# Nanobody edits against an Arthrobacter HPt domain-containing protein

Target, an HPt domain-containing protein from Arthrobacter: MQVLPLVDLAVLSELESQLNDPLPAKAFAGDYVAGFPERQLRLRDSVGGRDLPAALDAALSLRNASTMVGAARLAGLATDVLAAVGAADLETLRRLLPLVERCGLETVEDLRSGYLADAVIRLPQDRGGVSR

Starting nanobody, the binder and first working design, numbered sequentially: EVQLVESGGGLVQAGGSLRLSCAASGRTDSINMMGWFRQAPGKERTFVARIIWDSGSIYYADSVKGRFTISRDNAKNTVYLQMNSLKPEDTAIYYCAAYGLDSSGRVKLYWGQGTQVTVSS

Structure prediction before any mutation:
């Protein structure tokens, strides 16, 4: 039994290294956070409506985006959702949905308070540079 | 297993315009974002612009804001870079890049072969 981290920062660090610039990586993570509510609604609506093809699309989107930003725990939950969709297991889908929703909120907050806030320490400040 | 092919480079006078294209093929459904980088002679490859595939969200390097526009054609899996008000400093090999998942589910940044842009005074 493994406890995956909410965010595996090695993923974003490697992206920064390959881009040779932290700013586009920060912007990418920021876009993930901003787009997360819509992605969550797609999953909730498709599962609630018992639309398995739409649930598959929503779960794939969630797993892929979460993997690319390093949201390892949420990517793991999305993998469980994909398995349940493949089995047409609606009871498991209904059980997983609140776990995904809770993990998603935690993931977004971790990104906001950690990686996205950390830009102030490692980059020139563009919010006025005021001391706390 | 994603291939990226750039086109549209060439020689242009300062103040002129060029439009670059990058066509993606292969496992394009795994691509999350695409963008442009450039490498001037003797310098490191630097970021120019990128677009998030599903949301359309765009981010530009400061050096090109207001002069360059990135866009995408969803039907053709193609991104474009419209370059206006070109300066000699924009001379570089321009590379297309795509960020997505490889066949094993790991993140990967794919690169094209590049297209030369030369801006003469």
């Amino acid at each position: 039994m493994q406890v995956l981290p909410l965010v595996d920062l090695a993923v974003l660090s490697e992206l920064e290294s390959q881009l040779n610039d932290p700013l586009p990586a920060k912007a990418f993570a920021g876009d993930y956070v901003a787009g997360f509510p819509e992605r969550q609604l797609r999953l909730r609506d498709s599962v609630g409506g018992r639309d398995l093809p739409a649930a598959l699309d929503a779960a794939l989107s969630l797993r892929n985006a979460s993997t690319m930003v390093g949201a390892a725990r949420l990517a793991g939950l999305a993998t469980d959702v994909l398995a349940a969709v493949g089995a047409a297991d609606l009871e498991t889908l209904r059980r997983l949905l609140p776990l995904v929703e809770r993990c998603g909120l935690e993931t977004v907050e971790d990104l906001r308070s950690g990686y996205l806030a950390d830009a102030v320490i490692r980059l020139p400040q563009d919010r006025g540079g005021v001391s706390r | 297993e994603v291939q990226l092919v750039e086109s549209g480079g060439g020689l242009v006078q300062a103040g002129g315009s060029l439009r670059l294209s990058c066509a993606a093929s292969g496992r394009t459904d795994s691509i999350n974002m695409m963008g442009w980088f450039r490498q001037a002679p003797g310098k490191e490859r630097t970021f120019v612009a990128r677009i998030i595939w599903d949301s359309g969200s765009i981010y530009y390097a400061d050096s090109v804001k207001g002069r360059f526009t990135i866009s995408r054609d969803n039907a053709k899996n193609t991104v474009y870079l419209q370059m206006n008000s070109l300066k000699p400093e924009d001379t570089a090999i321009y590379y297309c890049a795509a960020y997505g998942l490889d066949s094993s589910g790991r993140v990967k940044l794919y690169w094209g072969q590049g297209t030369q842009v030369t801006v003469s005074s």

All structures and binding outcomes here are predictions from modelled interfaces, not measurements.

## Step 1: arginine in place of Ser57, asparagine in place of Leu101, alanine in place of Leu109

Binder Ser57, in CDR2, hydrogen-bonds to target Asp31. In CDR3, Leu101 rests against target Asn64, Thr67 and Met68, and Leu109 against Gln18. The mutant's predicted binding is greatly diminished. No reliable pose emerges, possibly because a hydrogen bond and both leucines' nonpolar surface go at once.

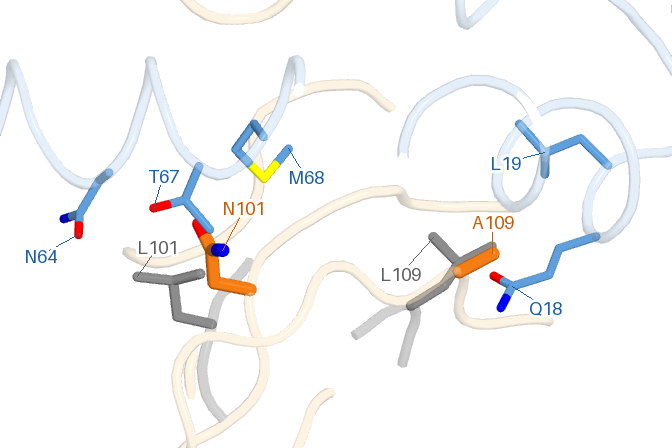
Asn101 and Ala109 near target Gln18, Thr67 and Met68, with old side chains gray, new ones orange and target residues blue. Only one of the repeated predictions is pictured each time, with dashes for its possible hydrogen bonds; a bond that most other predictions lack is treated as absent in the text.

## Step 2: glycine in place of Ser57, threonine in place of Tyr59, leucine in place of Tyr99

Ser57 bonds to target Asp31, and Tyr59 covers target Leu23, Pro24 and Ala27. Tyr99 contacts target Leu15, Phe28 and Met68, also hydrogen-bonding to the Met68 backbone. Checked in silico, this looks like a large downgrade. Gly57 only grazes Asp31, Thr59 keeps just Ala27, and Leu99 retains the packing without the bond. The thinner CDR2 contact may be the cost.

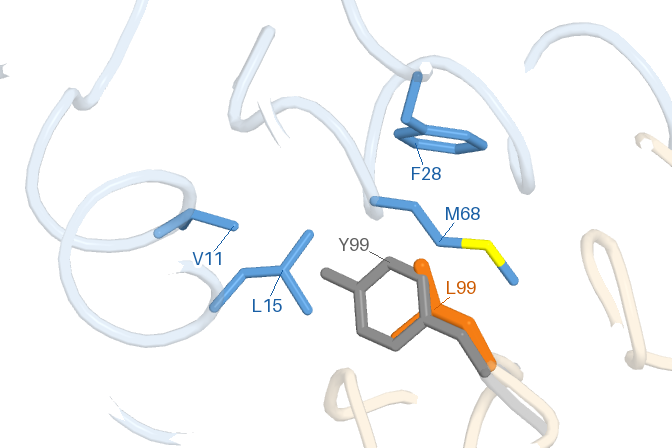
Leu99 with target Val11, Leu15, Phe28 and Met68.

## Step 3: methionine in place of Tyr99, leucine in place of Gly100, proline in place of Val107

Tyr99 lies against target Leu15, Phe28 and Met68, Gly100 brushes Met68, and Val107 meets target Val11, Thr67 and Met68. These edits make predicted binding stronger, and all enter the working design. Met99 keeps Leu15 and Met68, Leu100 stays marginal, and Pro107 keeps Val11 and Met68. The backbones of Pro107 and binder Leu109 now hydrogen-bond to target Gln18, although binder Leu101 leaves Asn64. Proline may stiffen CDR3 in a suitable shape, but no edit is tested alone.

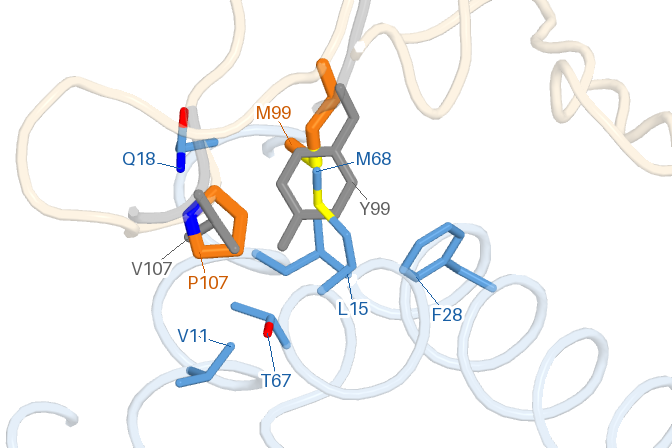
Met99 and Pro107 with target Val11, Leu15, Gln18 and Met68.

## Step 4: glutamate in place of Ser57, asparagine in place of Leu101, isoleucine in place of Leu109

Ser57 bonds to target Asp31, Leu101 touches target Thr67 and Met68, and Leu109 both contacts and bonds to target Gln18. The variant's predicted binding falls far below the working design's, with no dependable pose. Glutamate could repel Asp31, and asparagine probably suits Met68 poorly.

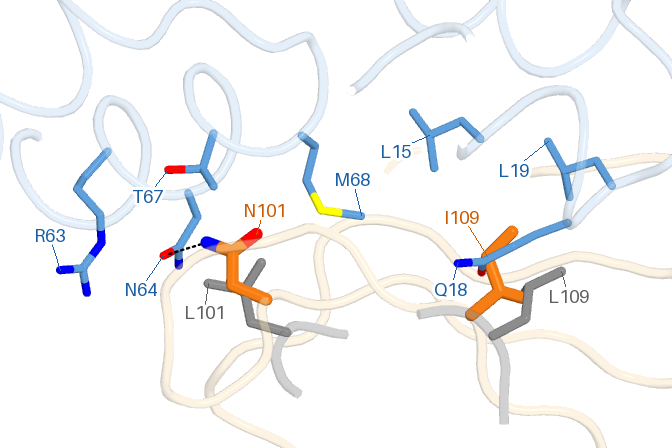
Ile109 and Asn101 with target Gln18, Leu19, Thr67 and Met68.

## Step 5: phenylalanine in place of Arg50, valine in place of Ile52, alanine in place of Gly105

In CDR2, Arg50 forms a salt bridge with target Asp31, and Ile52 sits against target Phe28 and Asp31. Gly105 skims target Thr67. Predicted binding is preserved, and the edits are set aside. In a shifted pose, Phe50 meets target Pro24, while Val52 and Ala105 keep the old contacts. Binder Tyr59 leaves Leu23 and Pro24, but it and binder Ser55 now hydrogen-bond to Asp31, perhaps compensating for the salt bridge.

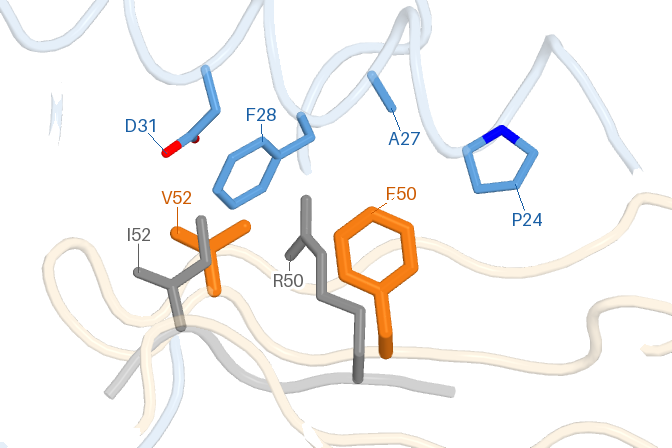
Phe50 and Val52 with target Pro24, Ala27, Phe28 and Asp31.

## Step 6: tyrosine in place of Leu101, alanine in place of Pro107, valine in place of Leu109

Leu101 contacts target Thr67 and Met68, and Pro107 contacts target Val11 and Met68. The Pro107 and Leu109 backbones bond to target Gln18. In silico, this looks like a major downgrade. The model finds no trustworthy pose, so disruption of CDR3's fit is only a guess.

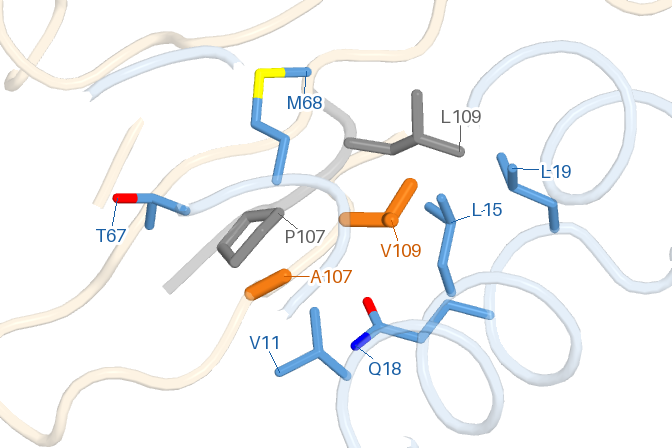
Val109 and Ala107 with target Val11, Leu15, Gln18 and Met68.

## Step 7: glutamate in place of Arg50, glycine in place of Ser57, tyrosine in place of Leu109

Arg50 and Ser57 both engage target Asp31, while Leu109 lies along target Gln18. The edits make predicted binding weaker. The pose moves, and Tyr109 adds target Leu15 and Leu19. However, Glu50 touches target Pro24 instead of Asp31, and Gly57 loses its bond. Binder Ser55 picks up Asp31, but an acid near that aspartate may be unfavorable.

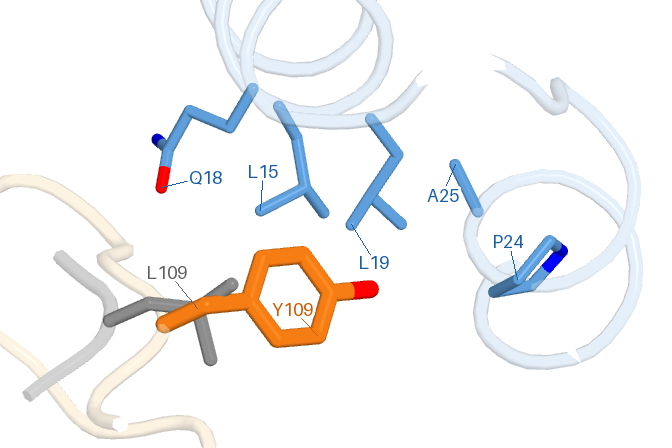
Tyr109 with target Leu15, Gln18 and Leu19.

## Step 8: glycine in place of Arg50, valine in place of Ile52, phenylalanine in place of Leu100

Arg50 pairs with target Asp31, Ile52 contacts target Phe28 and Asp31, and Leu100 grazes target Met68. The variant greatly underperforms the working design in predicted binding. The binder shifts, Gly50 and Phe100 make no lasting contact, and Val52 keeps only Phe28. Valine was tolerated alongside Phe50, so a gap at position 50 or the ring at 100 is more suspect.

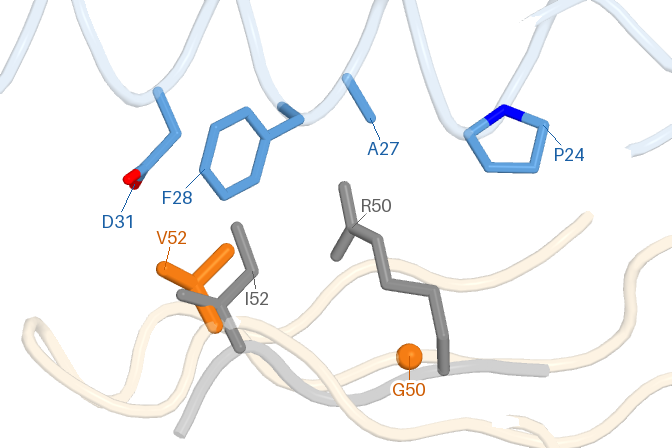
Val52 and Gly50 with target Pro24, Phe28 and Asp31.

## Step 9: arginine in place of Ile52, serine in place of Pro107, glycine in place of Lys108

Ile52 rests on target Phe28 and Asp31. Pro107 meets target Val11 and Met68 and bonds to Gln18, which Lys108 only brushes. Predicted binding is sharply diminished, and no pose is convincing. Arginine may crowd Phe28, while serine and glycine could loosen CDR3.

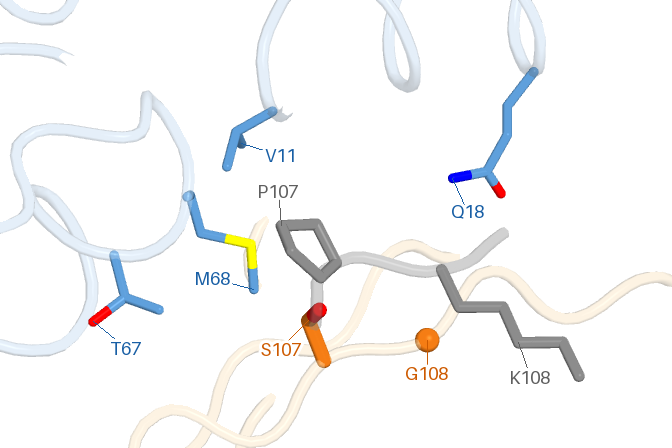
Ser107 and Gly108, laid onto the earlier design's pose, with target Val11, Gln18 and Met68.

## Step 10: proline in place of Arg50, threonine in place of Leu101, glutamine in place of Gly105

Arg50 pairs with target Asp31, Leu101 contacts target Thr67 and Met68, and Gly105 skims Thr67. Checked in silico, the set looks like a steep downgrade. Thr101 and Gln105 keep the old contacts, but Pro50 has no stable partner, and binder Asn32 slips off target Phe28 as the pose changes. Proline may distort the strand leading into CDR2.

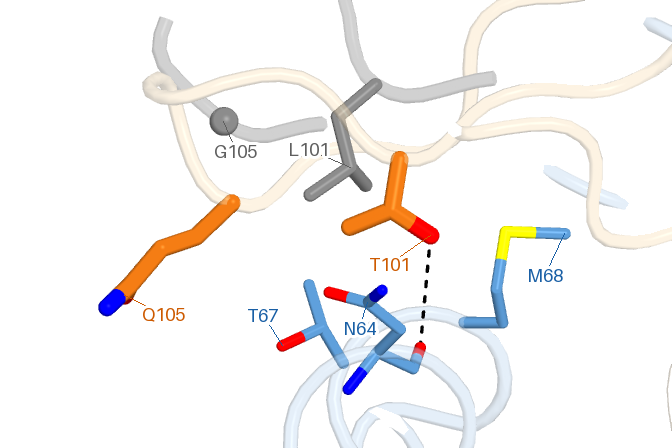
Thr101 and Gln105 with target Asn64, Thr67 and Met68.

## Step 11: tryptophan in place of Ser30, arginine in place of Ser57, tyrosine in place of Lys108

Ser30, in CDR1, has no regular partner, Ser57 bonds to target Asp31, and Lys108 grazes target Gln18. These edits make predicted binding much weaker. Without a reliable pose the cause is unclear, though arginine may be too long for serine's spot despite its complementary charge.

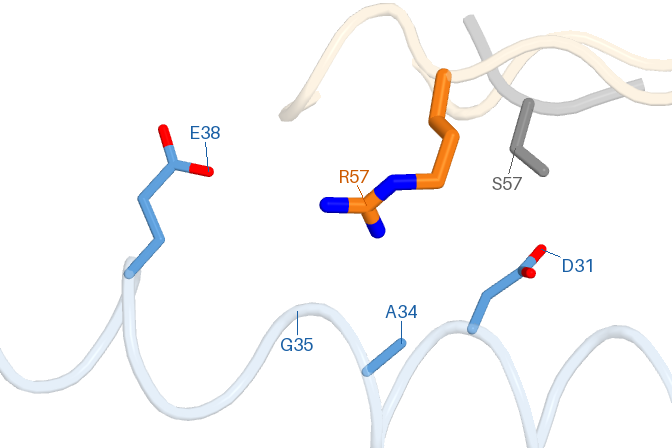
Arg57 with target Asp31, Ala34, Gly35 and Glu38.

## Step 12: methionine in place of Arg50, serine in place of Gly56, leucine in place of Met99

Arg50 bridges to target Asp31, Gly56 has no consistent contact, and Met99 touches target Leu15 and Met68. The variant outperforms the working design in predicted binding and replaces it. In a shifted pose, Met50 lies against target Pro24 and Ala27, Ser56 brushes target Gly128, and Leu99 adds target Phe28. Binder Ser55 and Tyr59 bond to Asp31, and binder Asn32 to target Asn64, though Asn32 and binder Met33 leave Phe28. Nonpolar packing plus neutral hydrogen bonds seems to outweigh the salt bridge.

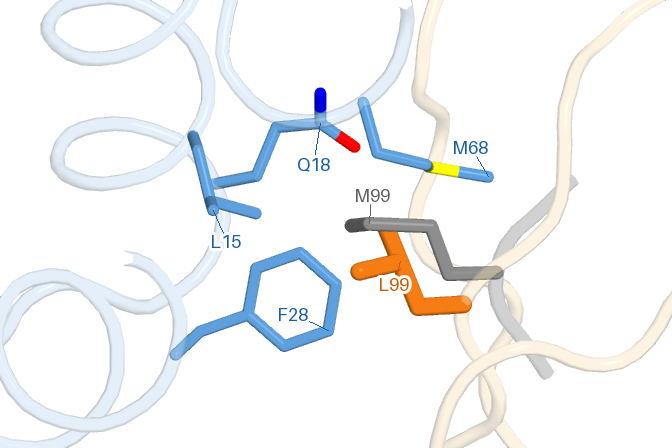
Leu99 with target Leu15, Gln18, Phe28 and Met68.

## Step 13: tyrosine in place of Asn32, isoleucine in place of Leu100

Asn32 bonds to target Asn64 and contacts target Met68, which Leu100 grazes. The mutant's predicted binding is greatly diminished. Tyr32 reaches target Phe28, Ala65 and Met68 but loses the bond, while Ile100 stays marginal. The pose shifts and binder Pro107 loses target Val11 and Gln18, suggesting that the added bulk displaces CDR3.

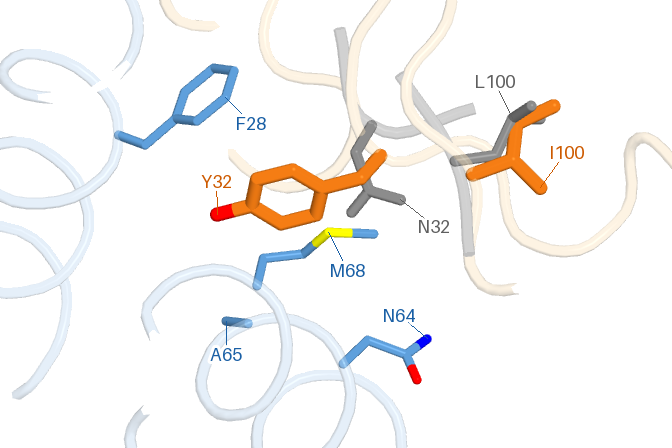
Tyr32 and Ile100 with target Phe28, Asn64, Ala65 and Met68.

## Step 14: isoleucine in place of Met50, leucine in place of Tyr59

Met50 contacts target Pro24 and Ala27. Tyr59 touches target Ala27 and Leu123 and bonds to Asp31. In silico, the pair looks like an upgrade, and it joins the working design. Ile50 keeps Pro24, and Leu59 covers target Leu23 and Ala27. As the pose adjusts, binder Asn32 and Met33 regain target Phe28, and the backbone of binder Arg45 bonds again to target Asn20. Compact aliphatic side chains may seat better on this nonpolar helix face.

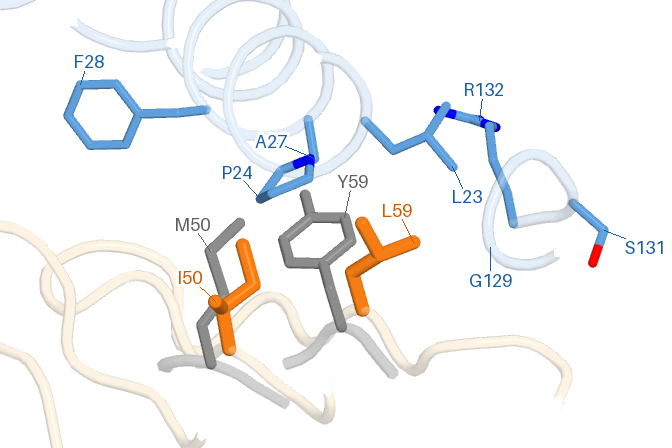
Leu59 and Ile50 with target Leu23, Pro24, Ala27 and Phe28.

## Step 15: phenylalanine in place of Ile52, tyrosine in place of Leu100

Ile52 sits against target Phe28 and Asp31, and Leu100 skims target Met68. The edits make predicted binding far weaker. Phe52 adds target Ala27 and Tyr100 stays marginal, but the binder moves, losing its hydrogen bonds to target Asn64 and Asn20. Either ring may be too bulky.

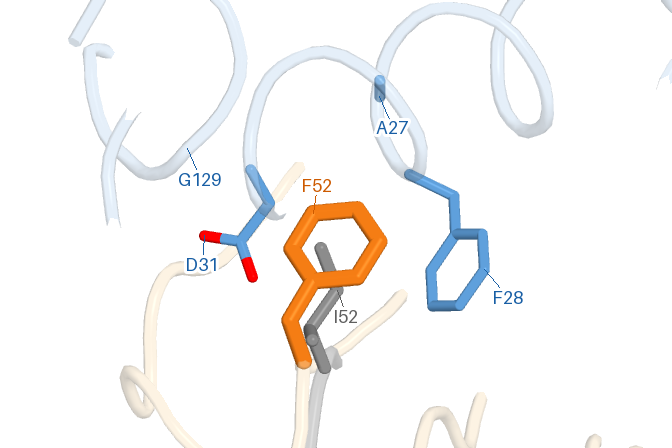
Phe52 with target Ala27, Phe28 and Asp31.

## Step 16: phenylalanine in place of Leu99, arginine in place of Pro107

Leu99 contacts target Leu15, Phe28 and Met68. Pro107 touches target Val11 and Met68 and bonds to Gln18. The variant's predicted binding parallels that of the working design, which stays. Both new residues retain the packing, and Arg107 bonds to the target's Thr67 backbone. That bond and new contact between binder Trp111 and target Leu19 may offset the bonds lost at target Gln18 and Asn64.

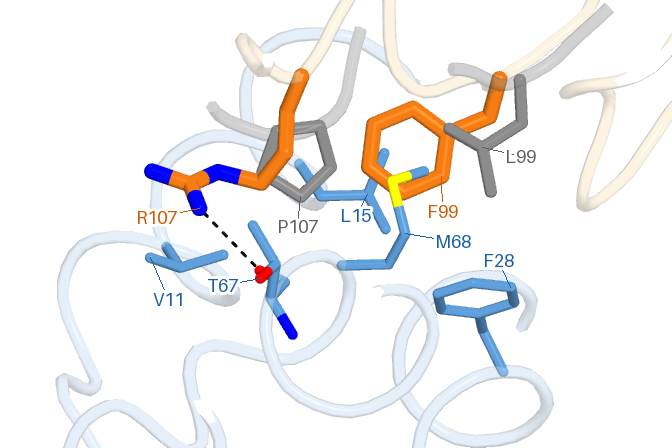
Arg107 and Phe99 with target Val11, Phe28, Thr67 and Met68.

## Step 17: tryptophan in place of Leu100, serine in place of Gly105

Leu100 grazes target Met68, and Gly105 grazes target Thr67. Predicted binding is diminished. Both replacements remain peripheral, yet binder Pro107 loses its bond to target Gln18, hinting at an indirect effect on loop shape.

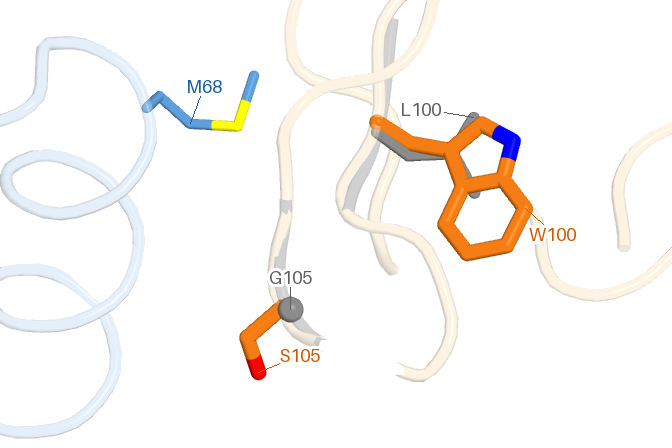
Trp100 and Ser105 with target Met68.

## Step 18: proline in place of Ile52, phenylalanine in place of Leu100, serine in place of Gly105

Ile52 contacts target Phe28 and Asp31, while Leu100 and Gly105 skim target Met68 and Thr67, respectively. Checked in silico, this looks like a large downgrade. Pro52 loses Phe28, and the other replacements stay peripheral. The shifted pose gives up hydrogen bonds to target Asp31, Asn64 and Gln18 and brings binder Asp54 near Asp31, where like charges probably repel.

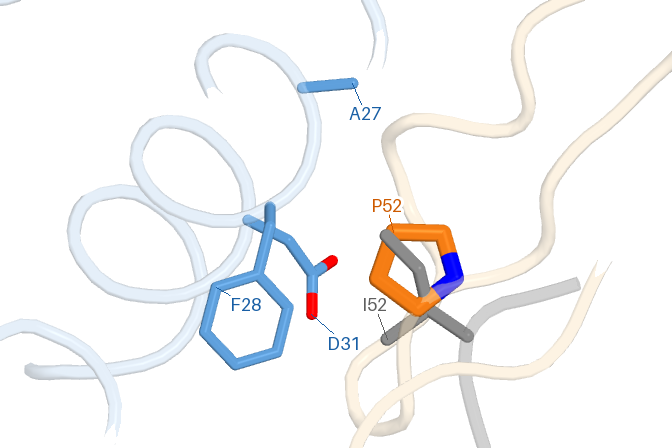
Pro52 with target Ala27, Phe28 and Asp31.

## What the target wants from a binder

The best design comes from step 14 and is predicted to bind far better than the start, with a confidently modelled interface. It carries Ile50, Ser56, Leu59, Leu99, Leu100 and Pro107.

Final sequence: EVQLVESGGGLVQAGGSLRLSCAASGRTDSINMMGWFRQAPGKERTFVAIIIWDSSSILYADSVKGRFTISRDNAKNTVYLQMNSLKPEDTAIYYCAALLLDSSGRPKLYWGQGTQVTVSS

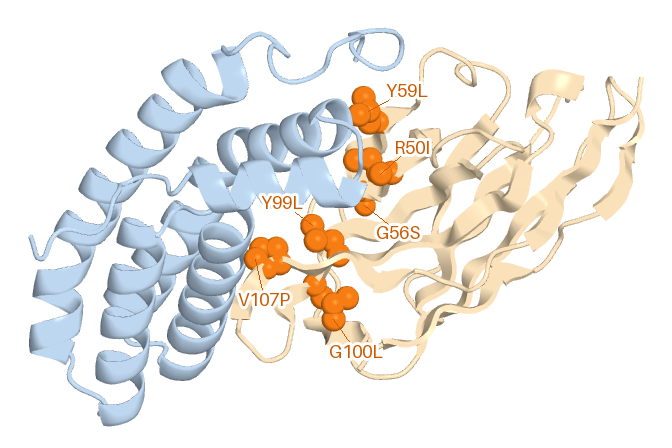
The final complex, with the target pale blue, the binder pale orange and side chains that differ from the start as orange spheres.

The predictions favor medium-sized nonpolar side chains against the target's helices, though edits always came in groups and individual roles are inferred. Binder Ile50, Ile52 and Leu59 cover target Leu23, Pro24, Ala27 and Phe28. Binder Leu99, Leu101, Pro107 and Leu109 cover target Val11, Leu15, Leu19 and Met68. Phenylalanine at 99 with arginine at 107 is tolerated. The binder's framework adds Phe37 against target Leu19 and Phe47 against Pro24.

Polar contacts surround this packing. Binder Ser55 and Ser57 bond to target Asp31, which needs no salt bridge. Binder Asp54 pairs with target Arg39, and binder Asn32 bonds to target Asn64. Binder backbone at 107 and 109 holds target Gln18, while binder Glu44 and Arg45 hold target Asn20.

The predictions argue against glycine, proline or glutamate at binder position 50, and against arginine, phenylalanine or proline at 52. Every variant that replaces Ser57, Leu101 or Leu109, or exchanges Leu100 for isoleucine or an aromatic residue, is predicted to bind more weakly.